# Designing a minibinder for an Arenicella YCII-related protein

The target is a YCII-related domain-containing protein from Arenicella.

Target sequence: MPVLVMCQDAENASELRQQHHAAHAEYIDTVLALVCVTGAMCQTPNAIENDTQEGTCFIFDTDDMAVARKLMKYDPYAQAGVYSEVAFVKFNPSAGYWISGIPGVMPGTGKNNG

Starting minibinder: DDSLRFSLTADDVGVVRRFRFATSDDDGNVTIEGKQRLDPLSDSDDPNLYILTMEILYEGRTWYANFPVRLAN

Backbone model:
């Protein structure tokens, strides 16, 4: 049962992301086995470009909220103040583009999630 | 290998599917629902890269999460 994490950007997030991008990328590589997917959040459906990013979304391959909270606690973006709000939701996928069956363990997916 | 993968093929491009998460927020009861769509990643040099967009309705707000993904084939 994975954890959905929705991180909303702070006012100066774009500058902080540029300053801390390398540290964040390195951190994500070290925890990649627990990251099902990660990507930009925004309020427009076609905005995949950096100039419209308003947050970051993660789906972590863990059923333990303490693990999910710890993953965000050590995220260099979180430590730098990129996110103004972080919401954690455990979920059981029941429909959509999911792999058949309930997700239990998600090994690192390489570049698709980076 | 049994990983959490989106079972996506070229036939899924442009198809809108609904999703629902029956779950708890901080161990409370919350349903997160919305729509998923797969689109080609514009401006990508890699023809196998796509964007999976999830429209997420959570606590009266609408967000679009954009996940870069690679098709399995």

Structures and effects on binding all come from a model's predictions, with nothing measured in an assay.

## F to W at position 6, D to W at 26, W to I at 63

Problem: The binder's F6, in helix 1, rests against target V37, Y97 and W98. Its loop residue D26 grazes target M65 and F88, while W63, in strand 4, covers target Q8 and M41 through Q43. What do these substitutions do?

Solution: Computed binding goes down, and the starting design stays. The variant has no reliable pose, so the cause cannot be traced.

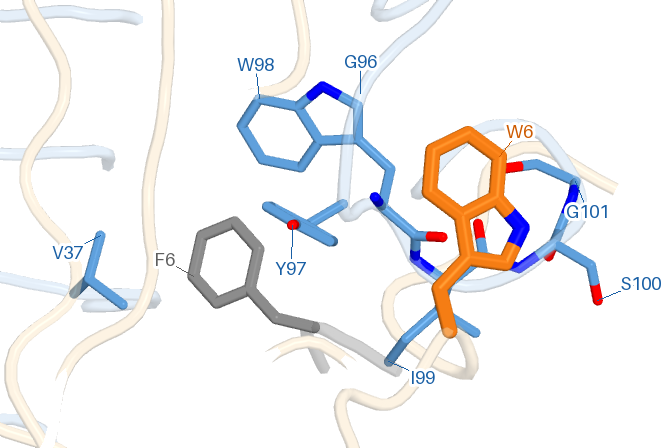
F to W at position 6, overlaid on the earlier pose near target V37, Y97 and W98, with the old side chain gray, the new one orange and target residues blue. These views use one predicted model apiece and draw its polar contacts as dashes; some don't hold up in repeat predictions, and the text doesn't count them.

## N to Y at position 66

Problem: In strand 4, the binder's N66 hydrogen-bonds to the backbone of target A40 and touches I48. How does an aromatic ring fare here?

Solution: Predicted affinity rises, making this variant the current lead. Y66 keeps the backbone pairing with target A40, lies against C42, A47 and I48, and hydrogen-bonds to the backbones of N46 and A47. Tyrosine probably suits the site because its ring covers nonpolar surface while its hydroxyl reaches the loop's backbone.

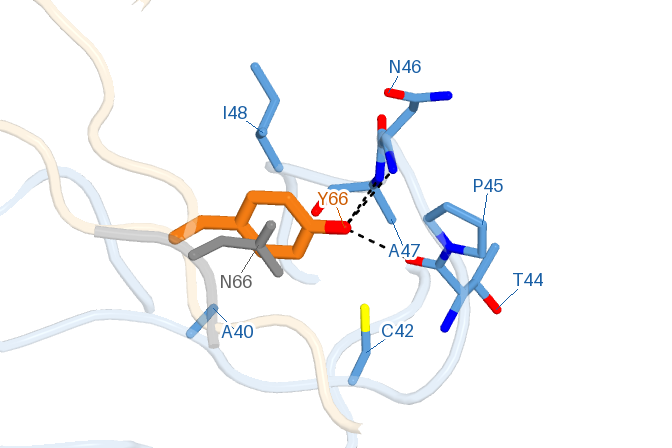
N to Y at position 66, beside target A40, C42, N46, A47 and I48.

## R to V at position 5, R to K at 18, Y to N at 66

Problem: The binder's helical R5 forms a salt bridge with target D61, R18 in strand 1 brushes target G96, and Y66 lies against target C42, A47 and I48. How does this combination compare?

Solution: The variant is expected to be a weaker binder and is dropped. The pose moves, V5 loses the salt bridge, K18 still brushes G96, and N66 gives up C42 and A47. Undoing the tyrosine likely explains at least part of the loss.

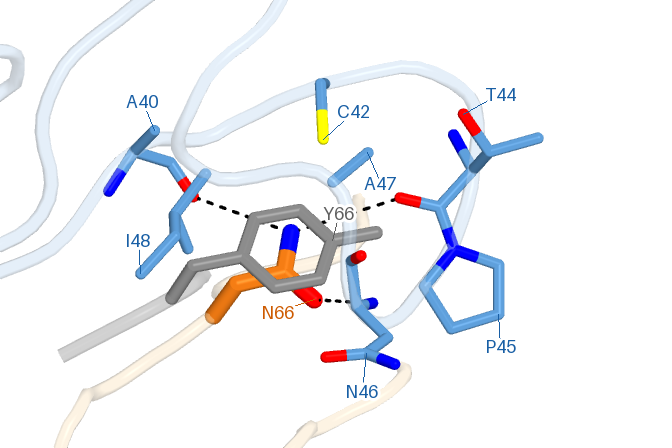
Y to N at position 66, near target A40, C42 and I48.

## W to Y at position 63, V to L at 69

Problem: In the binder's strand 4, W63 spans target M6, Q8, M41 through Q43, and E54, while V69 touches target V105. Do related side chains serve as well?

Solution: Predicted affinity falls, so the current lead stands. In a shifted pose, Y63 hydrogen-bonds to target Q8 but leaves C42, Q43 and E54, while L69 still touches V105. The smaller ring may cover too little, though its effect is not isolated.

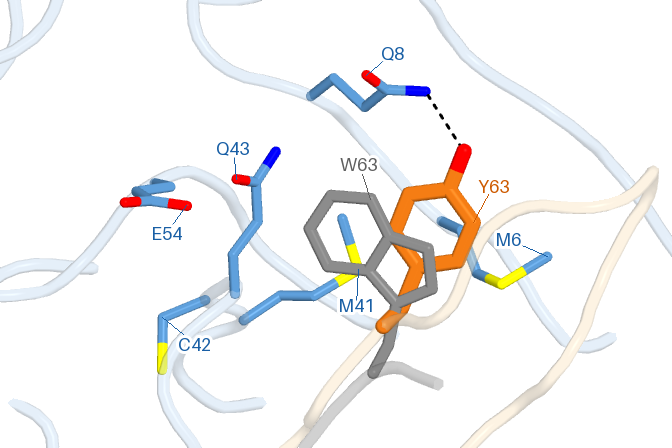
W to Y at position 63, among target M6, Q8, M41, C42, Q43 and E54.

## F to H at position 19, V to Y at 30

Problem: The binder's F19, in strand 1, leans on target W98, and V30, in strand 2, on target V89. What happens with polar rings in their place?

Solution: Computed binding stays about level, and the variant is not kept. Both new residues only skim the target, but fresh backbone hydrogen bonds to target S94, G96 and Y97 may compensate.

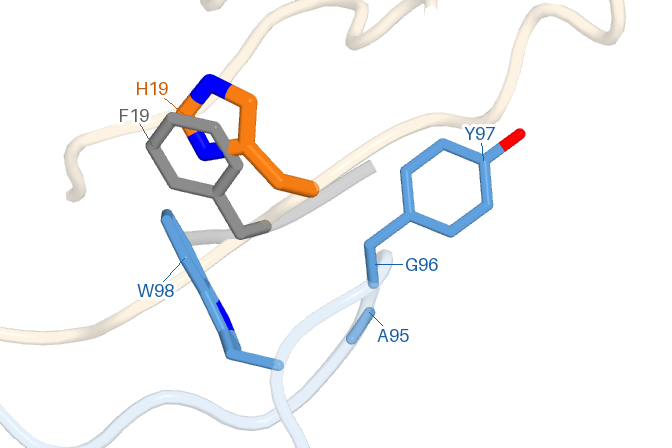
F to H at position 19, near target A95, G96 and W98.

## W to K at position 63, A to W at 72

Problem: The binder's W63 covers the target patch around M41, and its loop residue A72 pairs with the backbone of target G104. What follows from a charge at one and bulk at the other?

Solution: Computed binding goes down sharply, and the current lead stays. No trustworthy pose emerges. Lysine may be a poor replacement for a broad ring, but W72 could also be responsible.

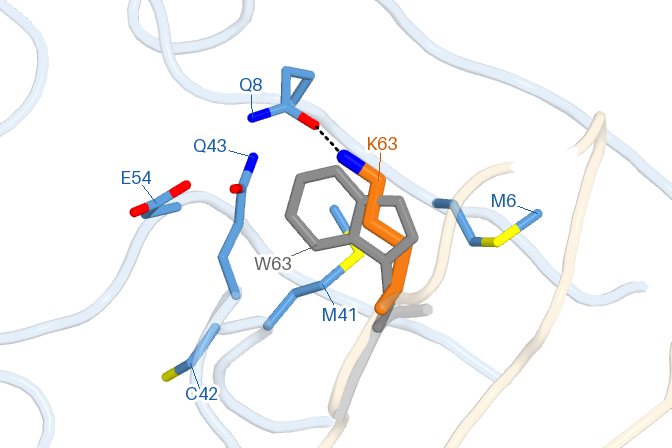
W to K at position 63, with target M6, Q8, M41, C42, Q43 and E54.

## S to A at position 3, T to A at 23

Problem: The binder's S3, in helix 1, hydrogen-bonds to target D61, and T23, in strand 1, touches target V89. What does trimming both do?

Solution: This variant is expected to be a stronger binder and becomes the current lead. A3 has no lasting contact, but the binder repositions. Its A23 and I32 meet target F91, F21 meets target P93, and S24 pairs with the backbone of target K90. A smaller residue at 23 may let the strands settle together, although neither substitution is tested alone.

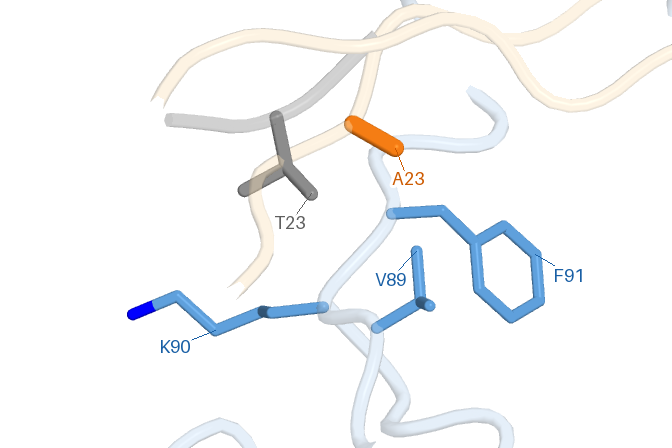
T to A at position 23, beside target V89, K90 and F91.

## R to P at position 18, S to E at 24, Q to M at 36

Problem: In the binder's strand 1, R18 grazes target Y97 and S24 pairs with the backbone of target K90. In strand 2, Q36 brushes target I99 and I102. How do these substitutions affect the complex?

Solution: Computed binding goes up, and all three are carried forward. E24 retains the backbone bond, while P18 and M36 make no persistent target contact. The contacts do not explain the gain.

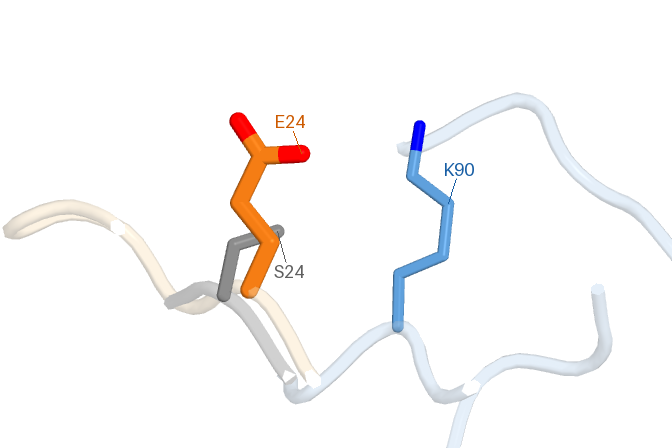
S to E at position 24, next to target K90.

## E to Q at position 24, D to N at 26

Problem: The binder's E24 pairs with the backbone of target K90, and D26 now forms a salt bridge with target R69. Do their negative charges matter?

Solution: Predicted affinity hardly changes, and the current lead is retained. Q24 keeps the backbone pairing and N26 hydrogen-bonds to R69, suggesting that neutral amides suffice.

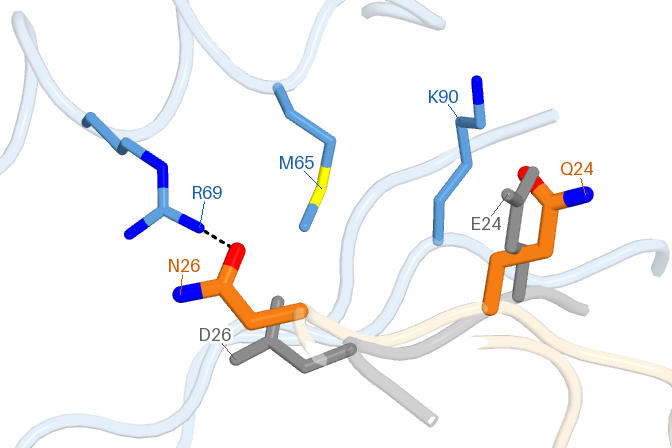
E to Q at position 24 and D to N at 26, near target M65, R69 and K90.

## A to V at position 22, Y to F at 58, R to I at 61

Problem: The binder's A22, in strand 1, pairs with the backbone of target N92. Its Y58, in strand 3, touches target M6 and V89, and R61, in strand 4, hydrogen-bonds to target Q8. What does a more hydrophobic set do?

Solution: Predicted affinity falls steeply, and the variant is discarded. V22 keeps its pairing, F58 adds target A87, and I61 trades the Q8 bond for contact with Q43. The pose shifts, taking binder I32 off target F91. That rearrangement may be costly, but no single substitution can be blamed.

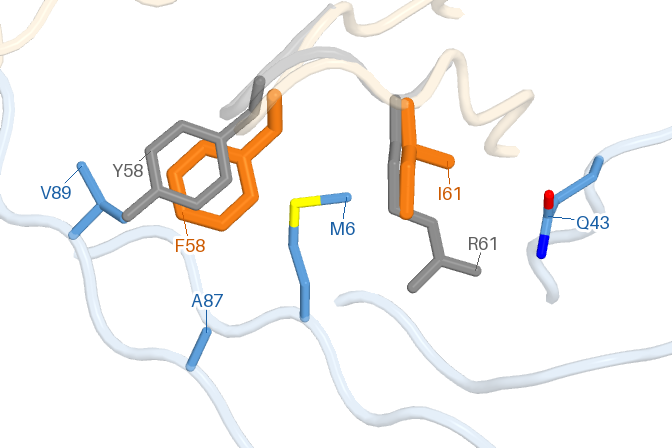
Y to F at position 58 and R to I at 61, with the old binder overlaid on the new pose near target M6, Q43, A87 and V89.

## F to L at position 6

Problem: In the current lead, F6 rests on target V37. Can leucine stand in?

Solution: Computed binding is essentially unchanged, so F6 stays. L6 has no stable contact, though the pose shifts and binder L4 reaches target P93. The ring appears dispensable.

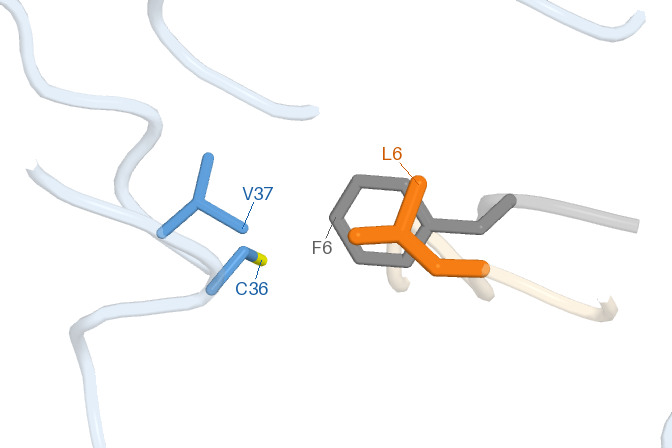
F to L at position 6, near target C36 and V37.

## F to I at position 6, A to E at 65

Problem: The binder's F6 touches target V37, and A65, in strand 4, sits against target C57. How are these replacements received?

Solution: The variant is expected to be a much weaker binder and is set aside. It has no dependable pose. Since position 6 tolerates leucine, a bulky charge against C57 is the likelier cause, although isoleucine's branching could also disturb the helix.

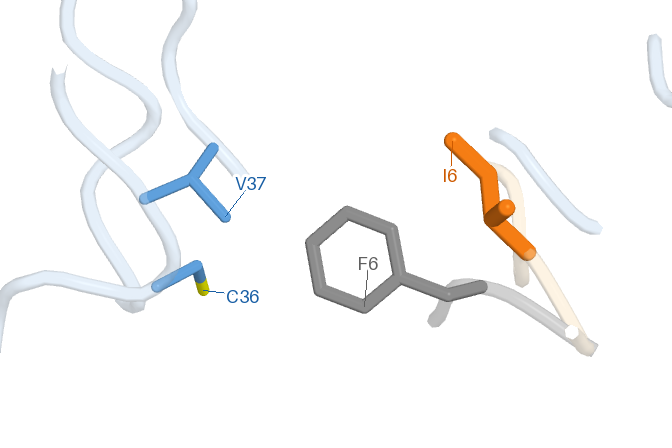
F to I at position 6, overlaid on the earlier pose beside target C36 and V37.

## F to L at position 6, R to K at 61

Problem: The binder's F6 contacts target V37, and its R61 hydrogen-bonds to target Q8. What comes of pairing leucine with lysine?

Solution: Predicted affinity holds roughly steady, leaving the current lead in place. L6 now meets target W98 and I99, and K61 only grazes Q8 and Q43. The Q8 hydrogen bond therefore seems nonessential.

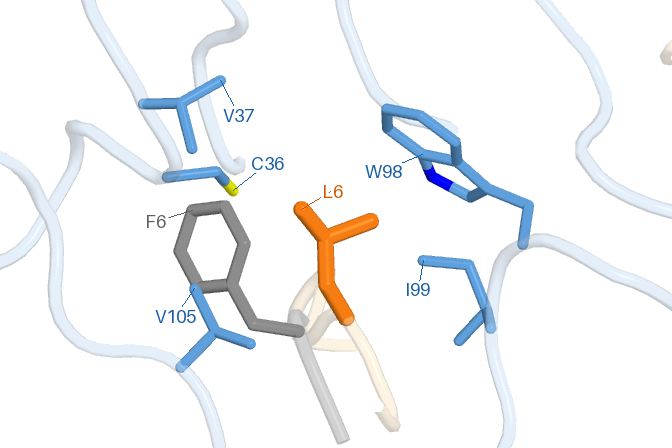
F to L at position 6, near target V37, W98 and I99.

## D to Q at position 26

Problem: The binder's D26 makes a salt bridge with target R69. What does a longer, neutral side chain do?

Solution: Computed binding barely moves, and D26 is kept. In a shifted pose, Q26 loses R69 and just brushes target F88. The salt bridge probably contributes little.

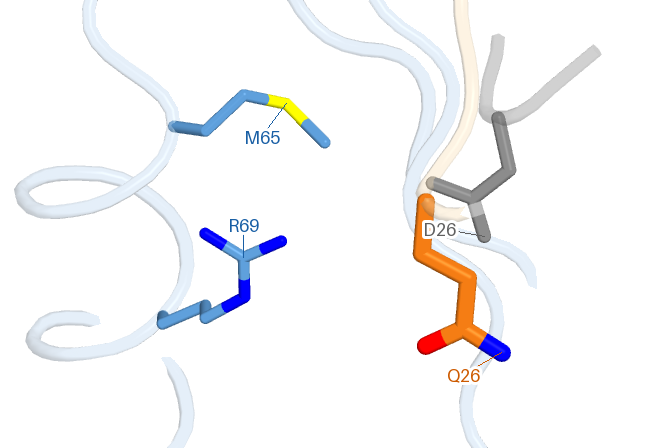
D to Q at position 26, near target M65 and R69.

## E to N at position 24, Y to H at 58, F to I at 67

Problem: The binder's E24 pairs with target K90, and Y58 touches target M6 and V89. Its F67, in strand 4, spreads across target V37 through G39, C57 and I59. Can smaller residues do these jobs?

Solution: Computed binding goes down by a wide margin, and none is adopted. With no reliable pose the reason is uncertain, but reduced nonpolar coverage at 58 or 67 is plausible.

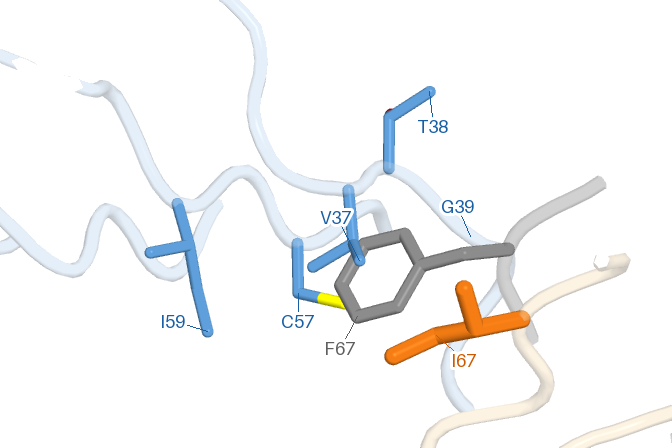
F to I at position 67, with target V37, T38, G39, C57 and I59.

## R to G at position 17, A to P at 22, Y to R at 64

Problem: In the binder's strand 1, R17 skims target Y97 and G101, and A22 pairs with target N92. In strand 4, Y64 pairs with target C42 and lies along C42 through P45. How does this variant fare?

Solution: Predicted affinity falls a long way, so the current lead remains. The pose moves and G17 has no lasting contact. P22 keeps its backbone bond and leans on N92, while R64 retains only its backbone bond. Losing the ring's packing may hurt, as may placing glycine and proline in a strand.

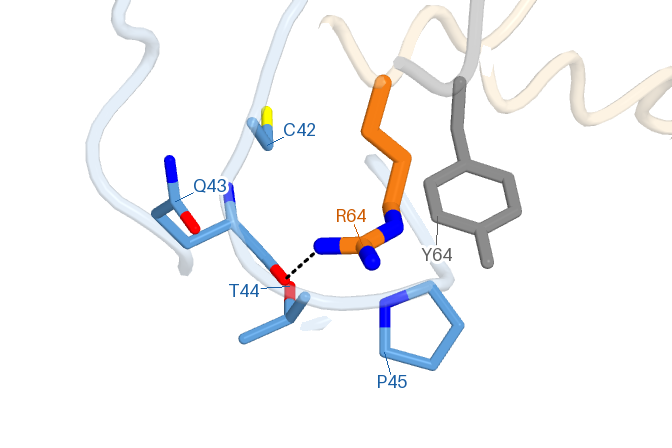
Y to R at position 64, alongside target C42, Q43, T44 and P45.

## M to R at position 36

Problem: The binder's M36, in strand 2, has no consistent target contact. What does a positive charge do here?

Solution: The variant is expected to be a weaker binder, and methionine stays. R36 merely grazes target W98, which does not explain the loss. The effect may lie within the binder's own fold.

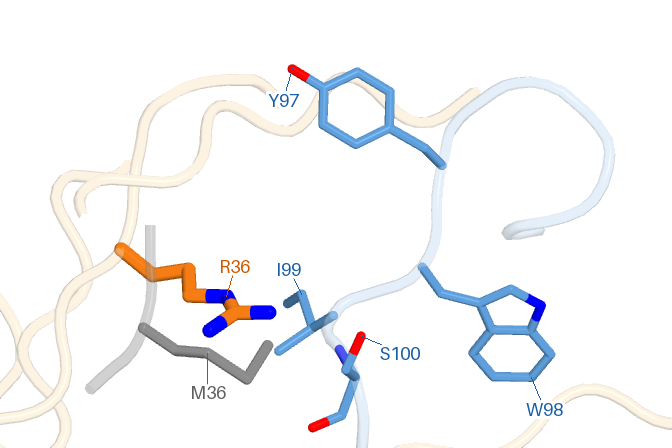
M to R at position 36, near target Y97, W98, I99 and S100.

## R to V at position 5, P to F at 18, Y to H at 66

Problem: The binder's R5 touches target C36 and forms a salt bridge with target D61. Its P18 has no stable contact, while Y66 meets target C42 and I48 and hydrogen-bonds to the backbone of N46. What is the net effect?

Solution: Computed binding goes down, and the variant is not kept. In a shifted pose, F18 gains a backbone bond to target I99 and touches I99 and I102. However, V5 loses C36 and D61, and H66 loses C42 and N46. Histidine probably lacks tyrosine's reach, though V5 or F18 may share the blame.

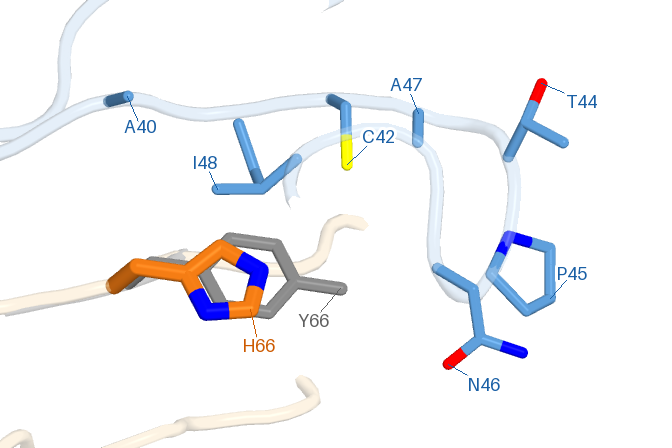
Y to H at position 66, near target A40, C42, N46 and I48.

## What the predictions favor

The best design carries A3, P18, A23, E24, M36 and Y66. Its predicted affinity is far above the start's, and its modelled interface is confident.

Final sequence: DDALRFSLTADDVGVVRPFRFAAEDDDGNVTIEGKMRLDPLSDSDDPNLYILTMEILYEGRTWYAYFPVRLAN

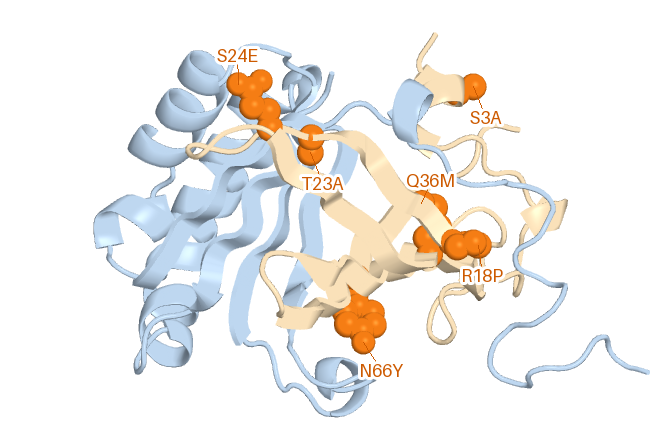
The final complex, with the target pale blue, the binder pale orange and side chains that differ from the start as orange spheres.

The predictions favor backbone pairing on two fronts: binder positions 64 and 66 with target C42 and A40, and binder 22 and 24 with target N92 and K90.

Strand 4 carries much of the side-chain packing. The clearest preference is tyrosine at 66, covering target C42 and I48 and reaching N46. Combined substitutions suggest keeping broad aromatics at 63, 64 and 67, and a small residue at 65 against target C57. Elsewhere, they favor retaining binder Y58 over target M6 and V89, and a small residue at 23, where binder F21, A23 and I32 gather around target F91.

Binder position 6 accepts leucine, 61 appears to accept lysine, and 24 and 26 need no charge. Avoid arginine at 36, and be wary of shrinking the interface rings or putting charges at 63 through 65. Replacing binder R5, which bridges to target D61, also accompanies lower predicted affinity, though only in variants that lose Y66 too.